# Fitting a minibinder to a glycine cleavage H protein

Let's begin with a phenylalanine. It sits on a strand of our target, a probable glycine cleavage system H protein, and it is the only aromatic residue in a site rich in aliphatic and acidic side chains.

Here is the target: MSFDIPENLYYTESHEWVDPETGKIGITDYAQDELGDIVFVEFPGVGDHLETDDELGVVESIKAVSDIYAPVSGEVTAVNEALEGEPELLNDDPYGEGWLVELDLDSTDEVESLLTPEEYESQL

And here is our starting binder, 72 residues long: SRQRVKIANLLFESLVREYPGQEDIAREYERLDVAANMDRAIGVLERYVREADIPEEQRRIDRRILEKLAAQ

Computed backbone of the complex, before any changes:
Amino acid sequence: MSFDIPENLYYTESHEWVDPETGKIGITDYAQDELGDIVFVEFPGVGDHLETDDELGVVESIKAVSDIYAPVSGEVTAVNEALEGEPELLNDDPYGEGWLVELDLDSTDEVESLLTPEEYESQL
Amino acid sequence: SRQRVKIANLLFESLVREYPGQEDIAREYERLDVAANMDRAIGVLERYVREADIPEEQRRIDRRILEKLAAQ
């Protein structure tokens, strides 16, 4: 088994995850492995409202630059400022300390259209 | 800062390890204390990214990283 895929999260085809209980969003273990060593992260503004599939940020590695998209709609309530000094947390702990943004979700119903862990795993 | 040093080391290692024929950069890197000489390290990296025989897409990525390092 090559990649960790936590059971309590929902996923996108573009390798983002969302925790519906906390509103936190990040990139998957697969995505960080594909990107390699991450060196910079760009965030949205706290207070910005995002729609599903809006760009929420950019992750930049030694070998790639990747736009990150909102899995669900909501207002940005926090960004993970630790990533400004330690972007490697995305590589080391993508589901924990490597979260990107926290949203106040417009509706939890949007989560139902996302990929379950099993569905996400099958598309890798 | 510690982050800047880490990023500079990652760029040096990428240029040296991934692109054979960069022996001049390898020798300069071996002699360089990046933490103590960050401005010189950036200058060396800028020269090699500009002049090295590397793919243009990789050159764009590396240049973007160096621009952000220099701005810090």

That phenylalanine is target F40. The binder's helices 1 and 4 lie across it, its neighbour V39 and the loop residue I62. We compare each design with the best so far, which we call the reference. All structures and outcomes here are computed predictions, not measurements.

## 1. K68H

We start on helix 4, where binder K68 rests against target F40 and forms salt bridges with E42 and E60. The K68H variant is predicted to bind less strongly, so the reference stays. Histidine keeps the F40 contact but loses the bridges, presumably because it is shorter and mostly uncharged.

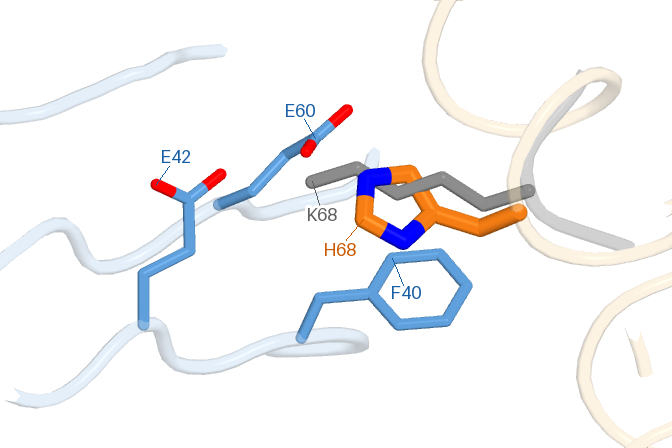
K68H, with the old side chain gray, the new one orange, and target F40, E42 and E60 blue. Throughout, dashed lines are the polar contacts of just the one model drawn; the text goes by what most predictions agree on, which may be fewer bonds.

## 2. I65Q

One turn earlier, binder I65 nestles against target V39, F40 and I62. When introduced into this binder, I65Q is predicted to impair binding severely. No reliable pose emerges, so we can only suspect that the longer side chain fits poorly.

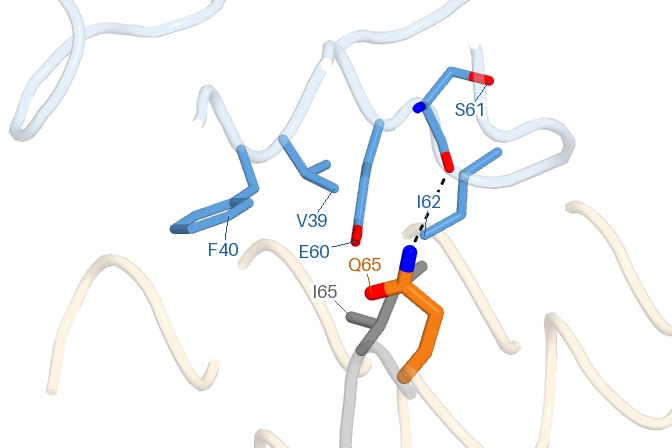
I65Q beside target V39, F40 and I62.

## 3. L10K

Over on helix 1, binder L10 touches target D37 and I62. We look at L10K, and the predicted call is reduced binding. Lysine keeps those neighbours and even adds a salt bridge to D37. Perhaps that cannot repay the cost of putting a charge against nonpolar I62.

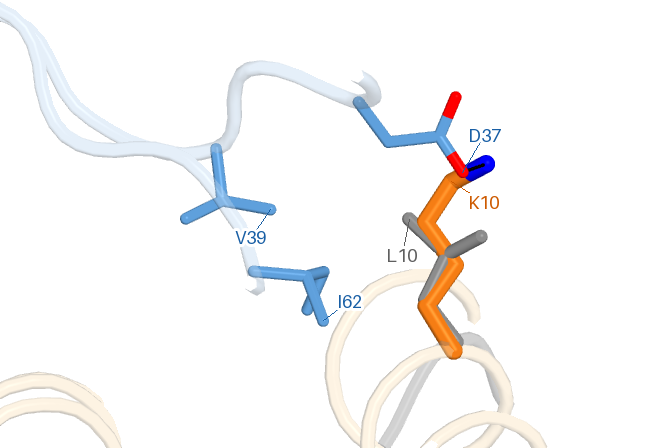
L10K with target D37, V39 and I62.

## 4. I65M

Now methionine takes the place of binder I65 against target V39, F40 and I62. As modelled, I65M weakens binding. Those contacts survive, but binder R64 loses touch with target V65, which suggests the longer chain disturbs how helix 4 sits.

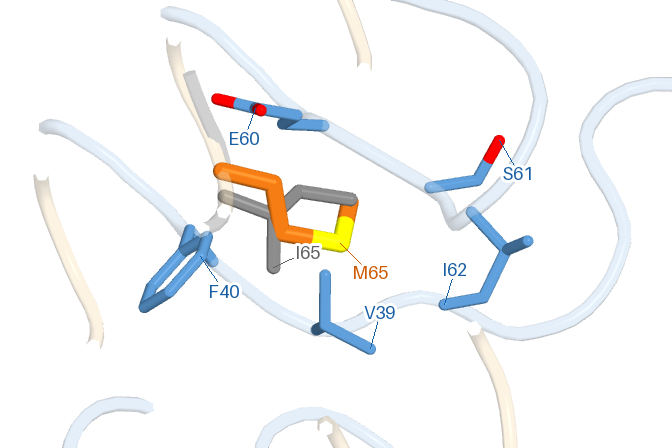
I65M against target V39, F40 and I62.

## 5. I65W

Next, tryptophan replaces the same isoleucine, facing target V39, F40 and I62. The I65W variant's predicted grip is far looser than before. The binder cannot be placed with confidence, plausibly because the ring is too bulky for this space.

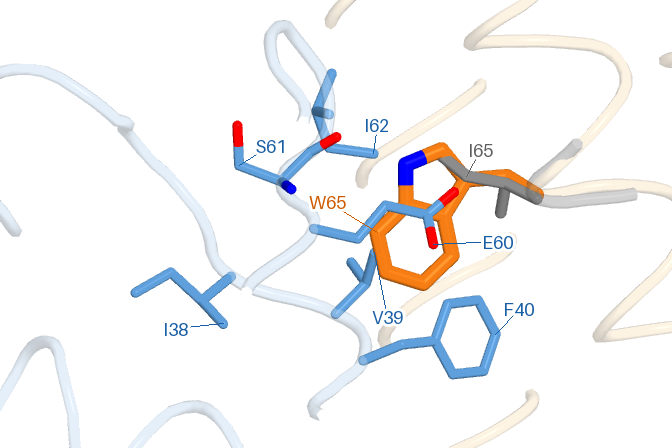
The I65W variant laid onto the earlier design's pose, near target V39, F40 and I62.

## 6. Q3H

Near the start of helix 1, binder Q3 hydrogen-bonds to the backbone of target E84 and touches G85 and P87. The computed outcome for Q3H, compared with the reference, is a gain, and we carry it forward. Histidine still lies against G85 and P87 but bonds to the G85 backbone instead, while binder L11 slips off target I62. The flat ring may suit this glycine and proline surface better.

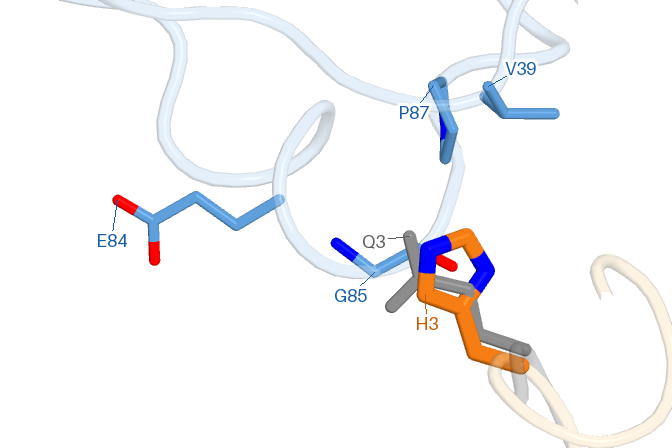
Q3H among target E84, G85 and P87.

## 7. K68Y

In our new reference, binder K68 contacts target F40 and E60 and pairs its charge with E42 and E60. The K68Y variant is expected to bind less strongly. Tyrosine retains only F40, and helix 1 loses contacts at H3, I7 and L10, although L11 regains target I62. As with histidine, the missing charge is a likely cause.

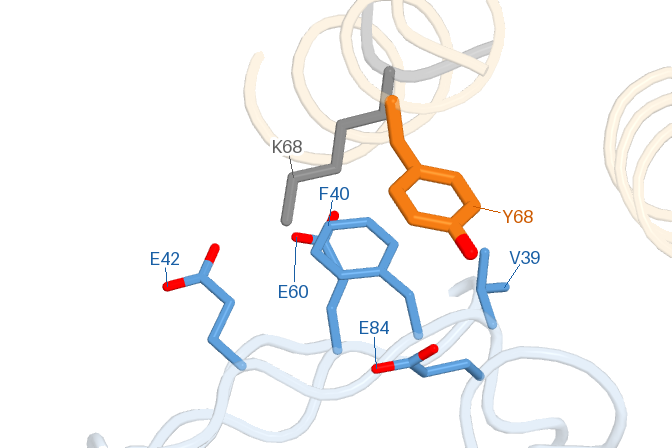
K68Y with target F40, E42 and E60.

## 8. Q58V

Binder Q58, on helix 4, hydrogen-bonds to the backbone of target I62. Introducing Q58V is predicted to impair binding greatly. Valine makes no lasting contact with the target, apparently lacking the reach as well as the polar group that the bond needs.

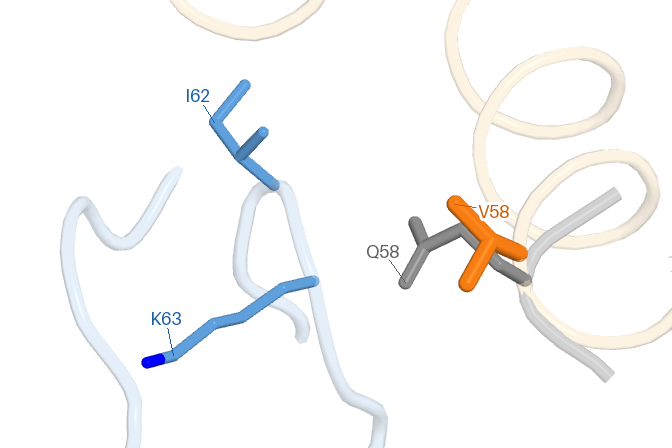
Q58V near target I62 and K63.

## 9. L10Q

Back to binder L10, lying against target D37 and I62. For L10Q, the prediction is reduced binding. Glutamine holds only I62, and binder H3 no longer rests on target G85. Together with the lysine result, this suggests that position 10 prefers a nonpolar side chain.

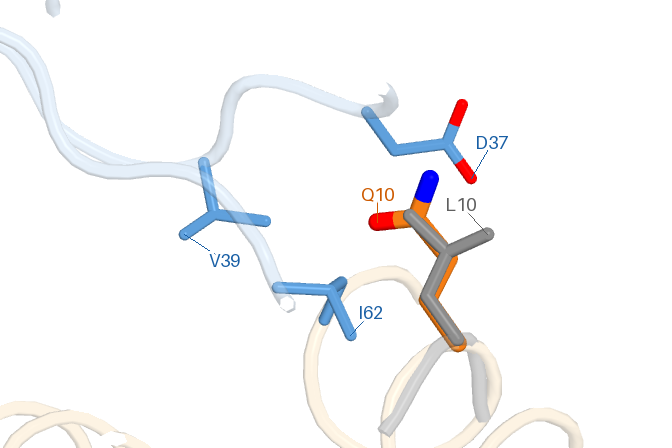
L10Q beside target D37, V39 and I62.

## 10. K6M

Binder K6, on helix 1, makes a salt bridge with target E88. As modelled, K6M leaves binding about as it is, and we keep the reference. Methionine merely grazes E88, and binder H3 loses its hydrogen bond to target G85. The lysine's bridge therefore seems to add little, perhaps because water competes for the charges.

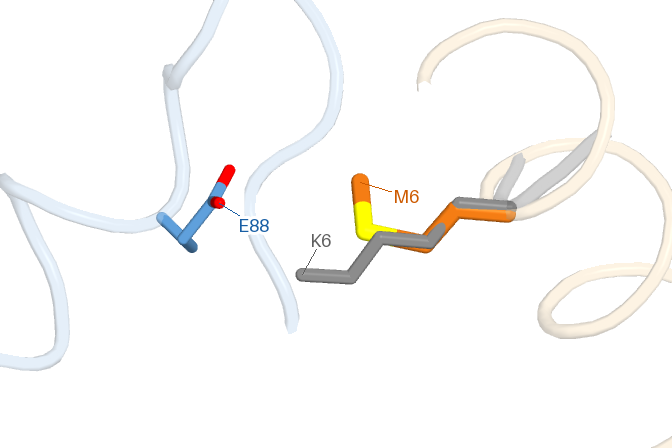
K6M opposite target E88.

## 11. I61W

On helix 4, binder I61 sits against target K63 and A64. With I61W, the expected grip is much looser than before. There is no trustworthy pose to inspect, but crowding by the large ring is a reasonable guess.

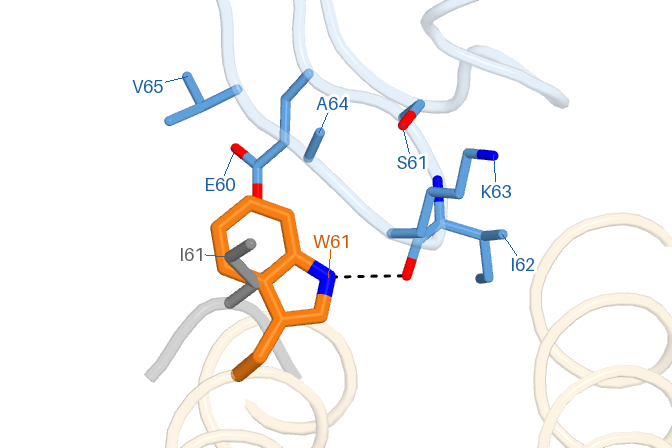
I61W near target K63, A64 and V65.

## 12. Q58Y

We return to binder Q58 and its bond to the backbone of target I62. Against the reference, the predicted outcome for Q58Y is a loss, though milder than with valine. Tyrosine only brushes target K63, so again the missing backbone bond probably matters.

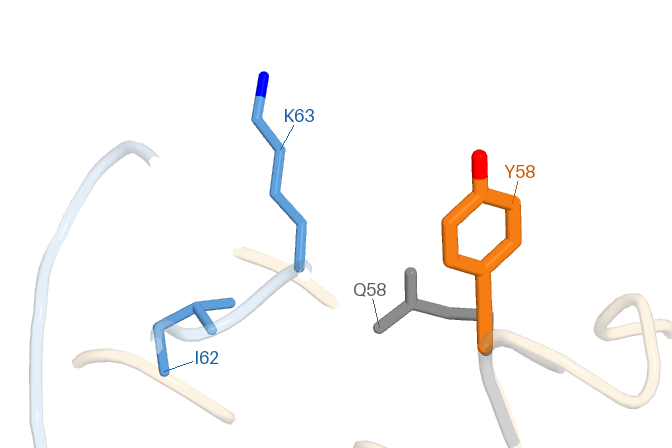
Q58Y alongside target I62 and K63.

## 13. K6R

Now arginine replaces binder K6, the salt-bridge partner of target E88. The K6R variant is predicted to bind more strongly, and it becomes the reference. Arginine keeps the bridge, leans against E88 and hydrogen-bonds to the backbone of target I38. Since removing the charge costs so little, the gain likely comes from these added contacts.

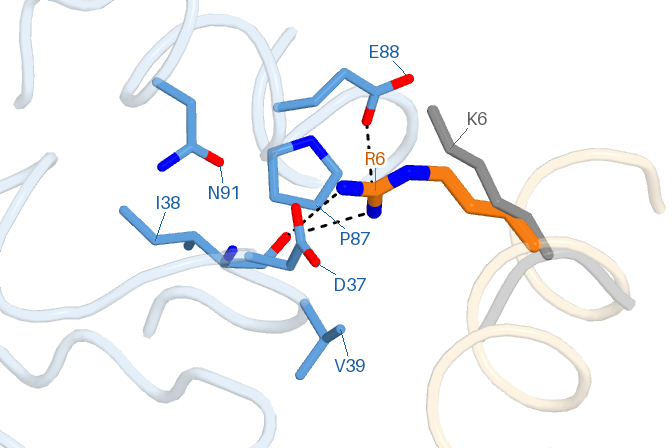
K6R with target I38 and E88.

## 14. I65N

Binder I65 still meets target V39, F40 and I62. When introduced here, I65N has essentially no predicted effect on binding, so isoleucine stays. Asparagine touches F40 and hydrogen-bonds to the backbone of target S61, which may offset the lost packing. Recall glutamine, methionine and tryptophan: size seems to matter more than polarity, although the reference has since changed.

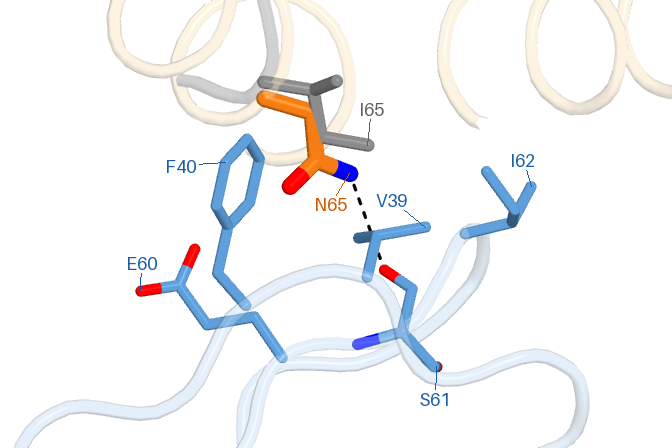
I65N near target F40, S61 and I62.

## 15. I7L + L10K + L11H + Q58F

Here several changes arrive together. Binder I7 contacts target V39 and F40, while binder L10 contacts target D37 and I62. That I62 is also grazed by binder L11, and its backbone bonds to binder Q58.

We look at the combination, and the predicted call is sharply reduced binding, with no dependable pose. L10K is unfavorable alone in an earlier design, and phenylalanine cannot make glutamine's hydrogen bond, but we cannot apportion the blame.

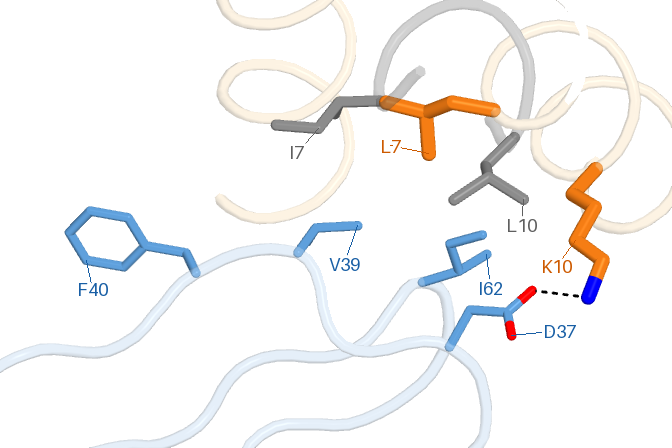
L10K + I7L with target D37, V39, F40 and I62.

## 16. I7T + S14Y + Y29F + D62H

On helix 1, binder I7 lies against target V39 and F40. Binder S14, on the same helix, and binder D62, on helix 4, hardly reach target I62. Binder Y29, on helix 2, has no regular partner on the target. As modelled, this set strengthens binding, and we carry all of it forward.

Binder T7 keeps the isoleucine's contacts, Y14 covers target I62 and K63, and binder F29 stays out of the interface. Binder H62 takes over from Q58 in bonding to the backbone of target I62. Elsewhere, binder R2 gains a salt bridge to target E88, and binder H3 reaches target F40 and the V39 backbone. Fuller coverage of the loop may help, but no single change can claim the credit.

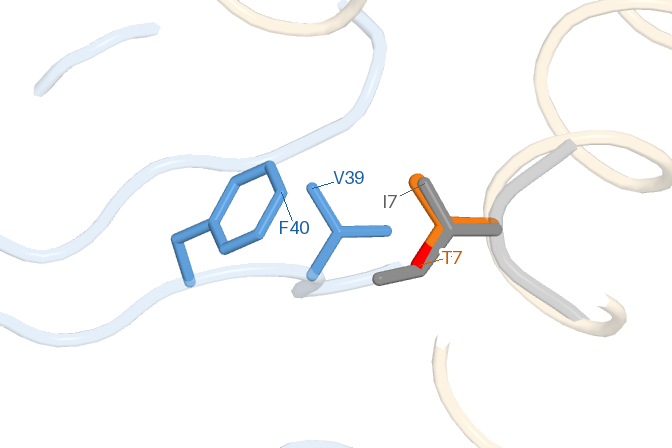
I7T against target V39 and F40.

## 17. I65V

Valine now trims binder I65, which touches target V39, F40 and I62. The I65V variant's modelled grip is about as tight as before, so the reference stands. Valine contacts F40, and its backbone hydrogen-bonds to target E60. Once more, a compact residue appears acceptable.

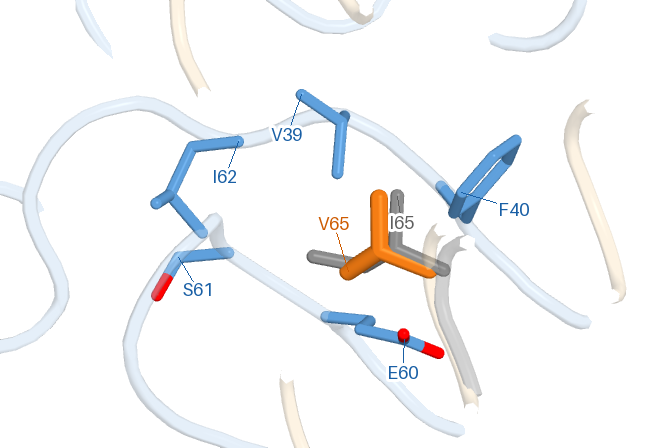
I65V beside target V39, F40, E60 and I62.

## 18. R64L

Binder R64, on helix 4, forms salt bridges with target E42 and E60 and lies along E60. The computed outcome for R64L, relative to the reference, is a wash, and arginine stays. Leucine keeps the E60 contact without the bridges. Possibly binder K68 already supplies the charge those glutamates need.

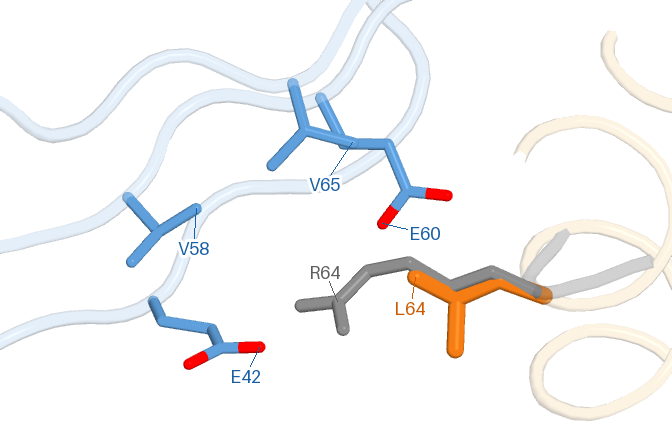
R64L with target E42, V58, E60 and V65.

## What this target wants

The best overall is design 16, which carries Q3H + K6R + I7T + S14Y + Y29F + D62H. It is predicted to bind far better than the start, with a confidently modelled interface.

Here is its sequence: SRHRVRTANLLFEYLVREYPGQEDIAREFERLDVAANMDRAIGVLERYVREADIPEEQRRIHRRILEKLAAQ

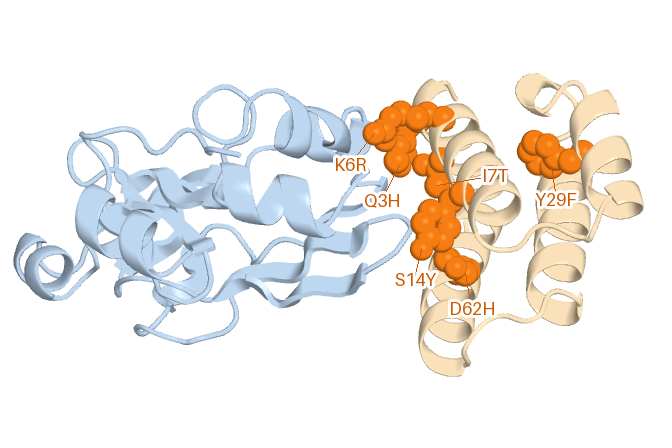
The whole final complex, with the target pale blue, the binder pale orange, and side chains that differ from the start as orange spheres.

So what do the predictions favor? Over target V39, F40 and I62, they favor a compact side chain at binder position 65: isoleucine, valine or asparagine. Around it, they favor nonpolar leucine at position 10 and isoleucine over tryptophan at 61, with binder T7, L11 and L69 adding further packing.

They also favor polar groups that reach the target's backbone. On helix 1, binder H3 bonds to target V39, and binder R6 to target I38. At the loop, binder H62 bonds to target I62 and binder Q58 now to target K63. Binder Y14 lies over that loop too, though its benefit, like that of H62, is seen only as part of a set.

Charge appears to matter selectively. The predictions favor a long, positive side chain at binder position 68, facing target E42 and E60, whereas the salt bridges at 64 look dispensable.

Finally, they steer us away from longer or bulkier residues at binder position 65, tryptophan at 61, lysine or glutamine at 10, rings at 68, and replacements at 58 that give up the backbone bond.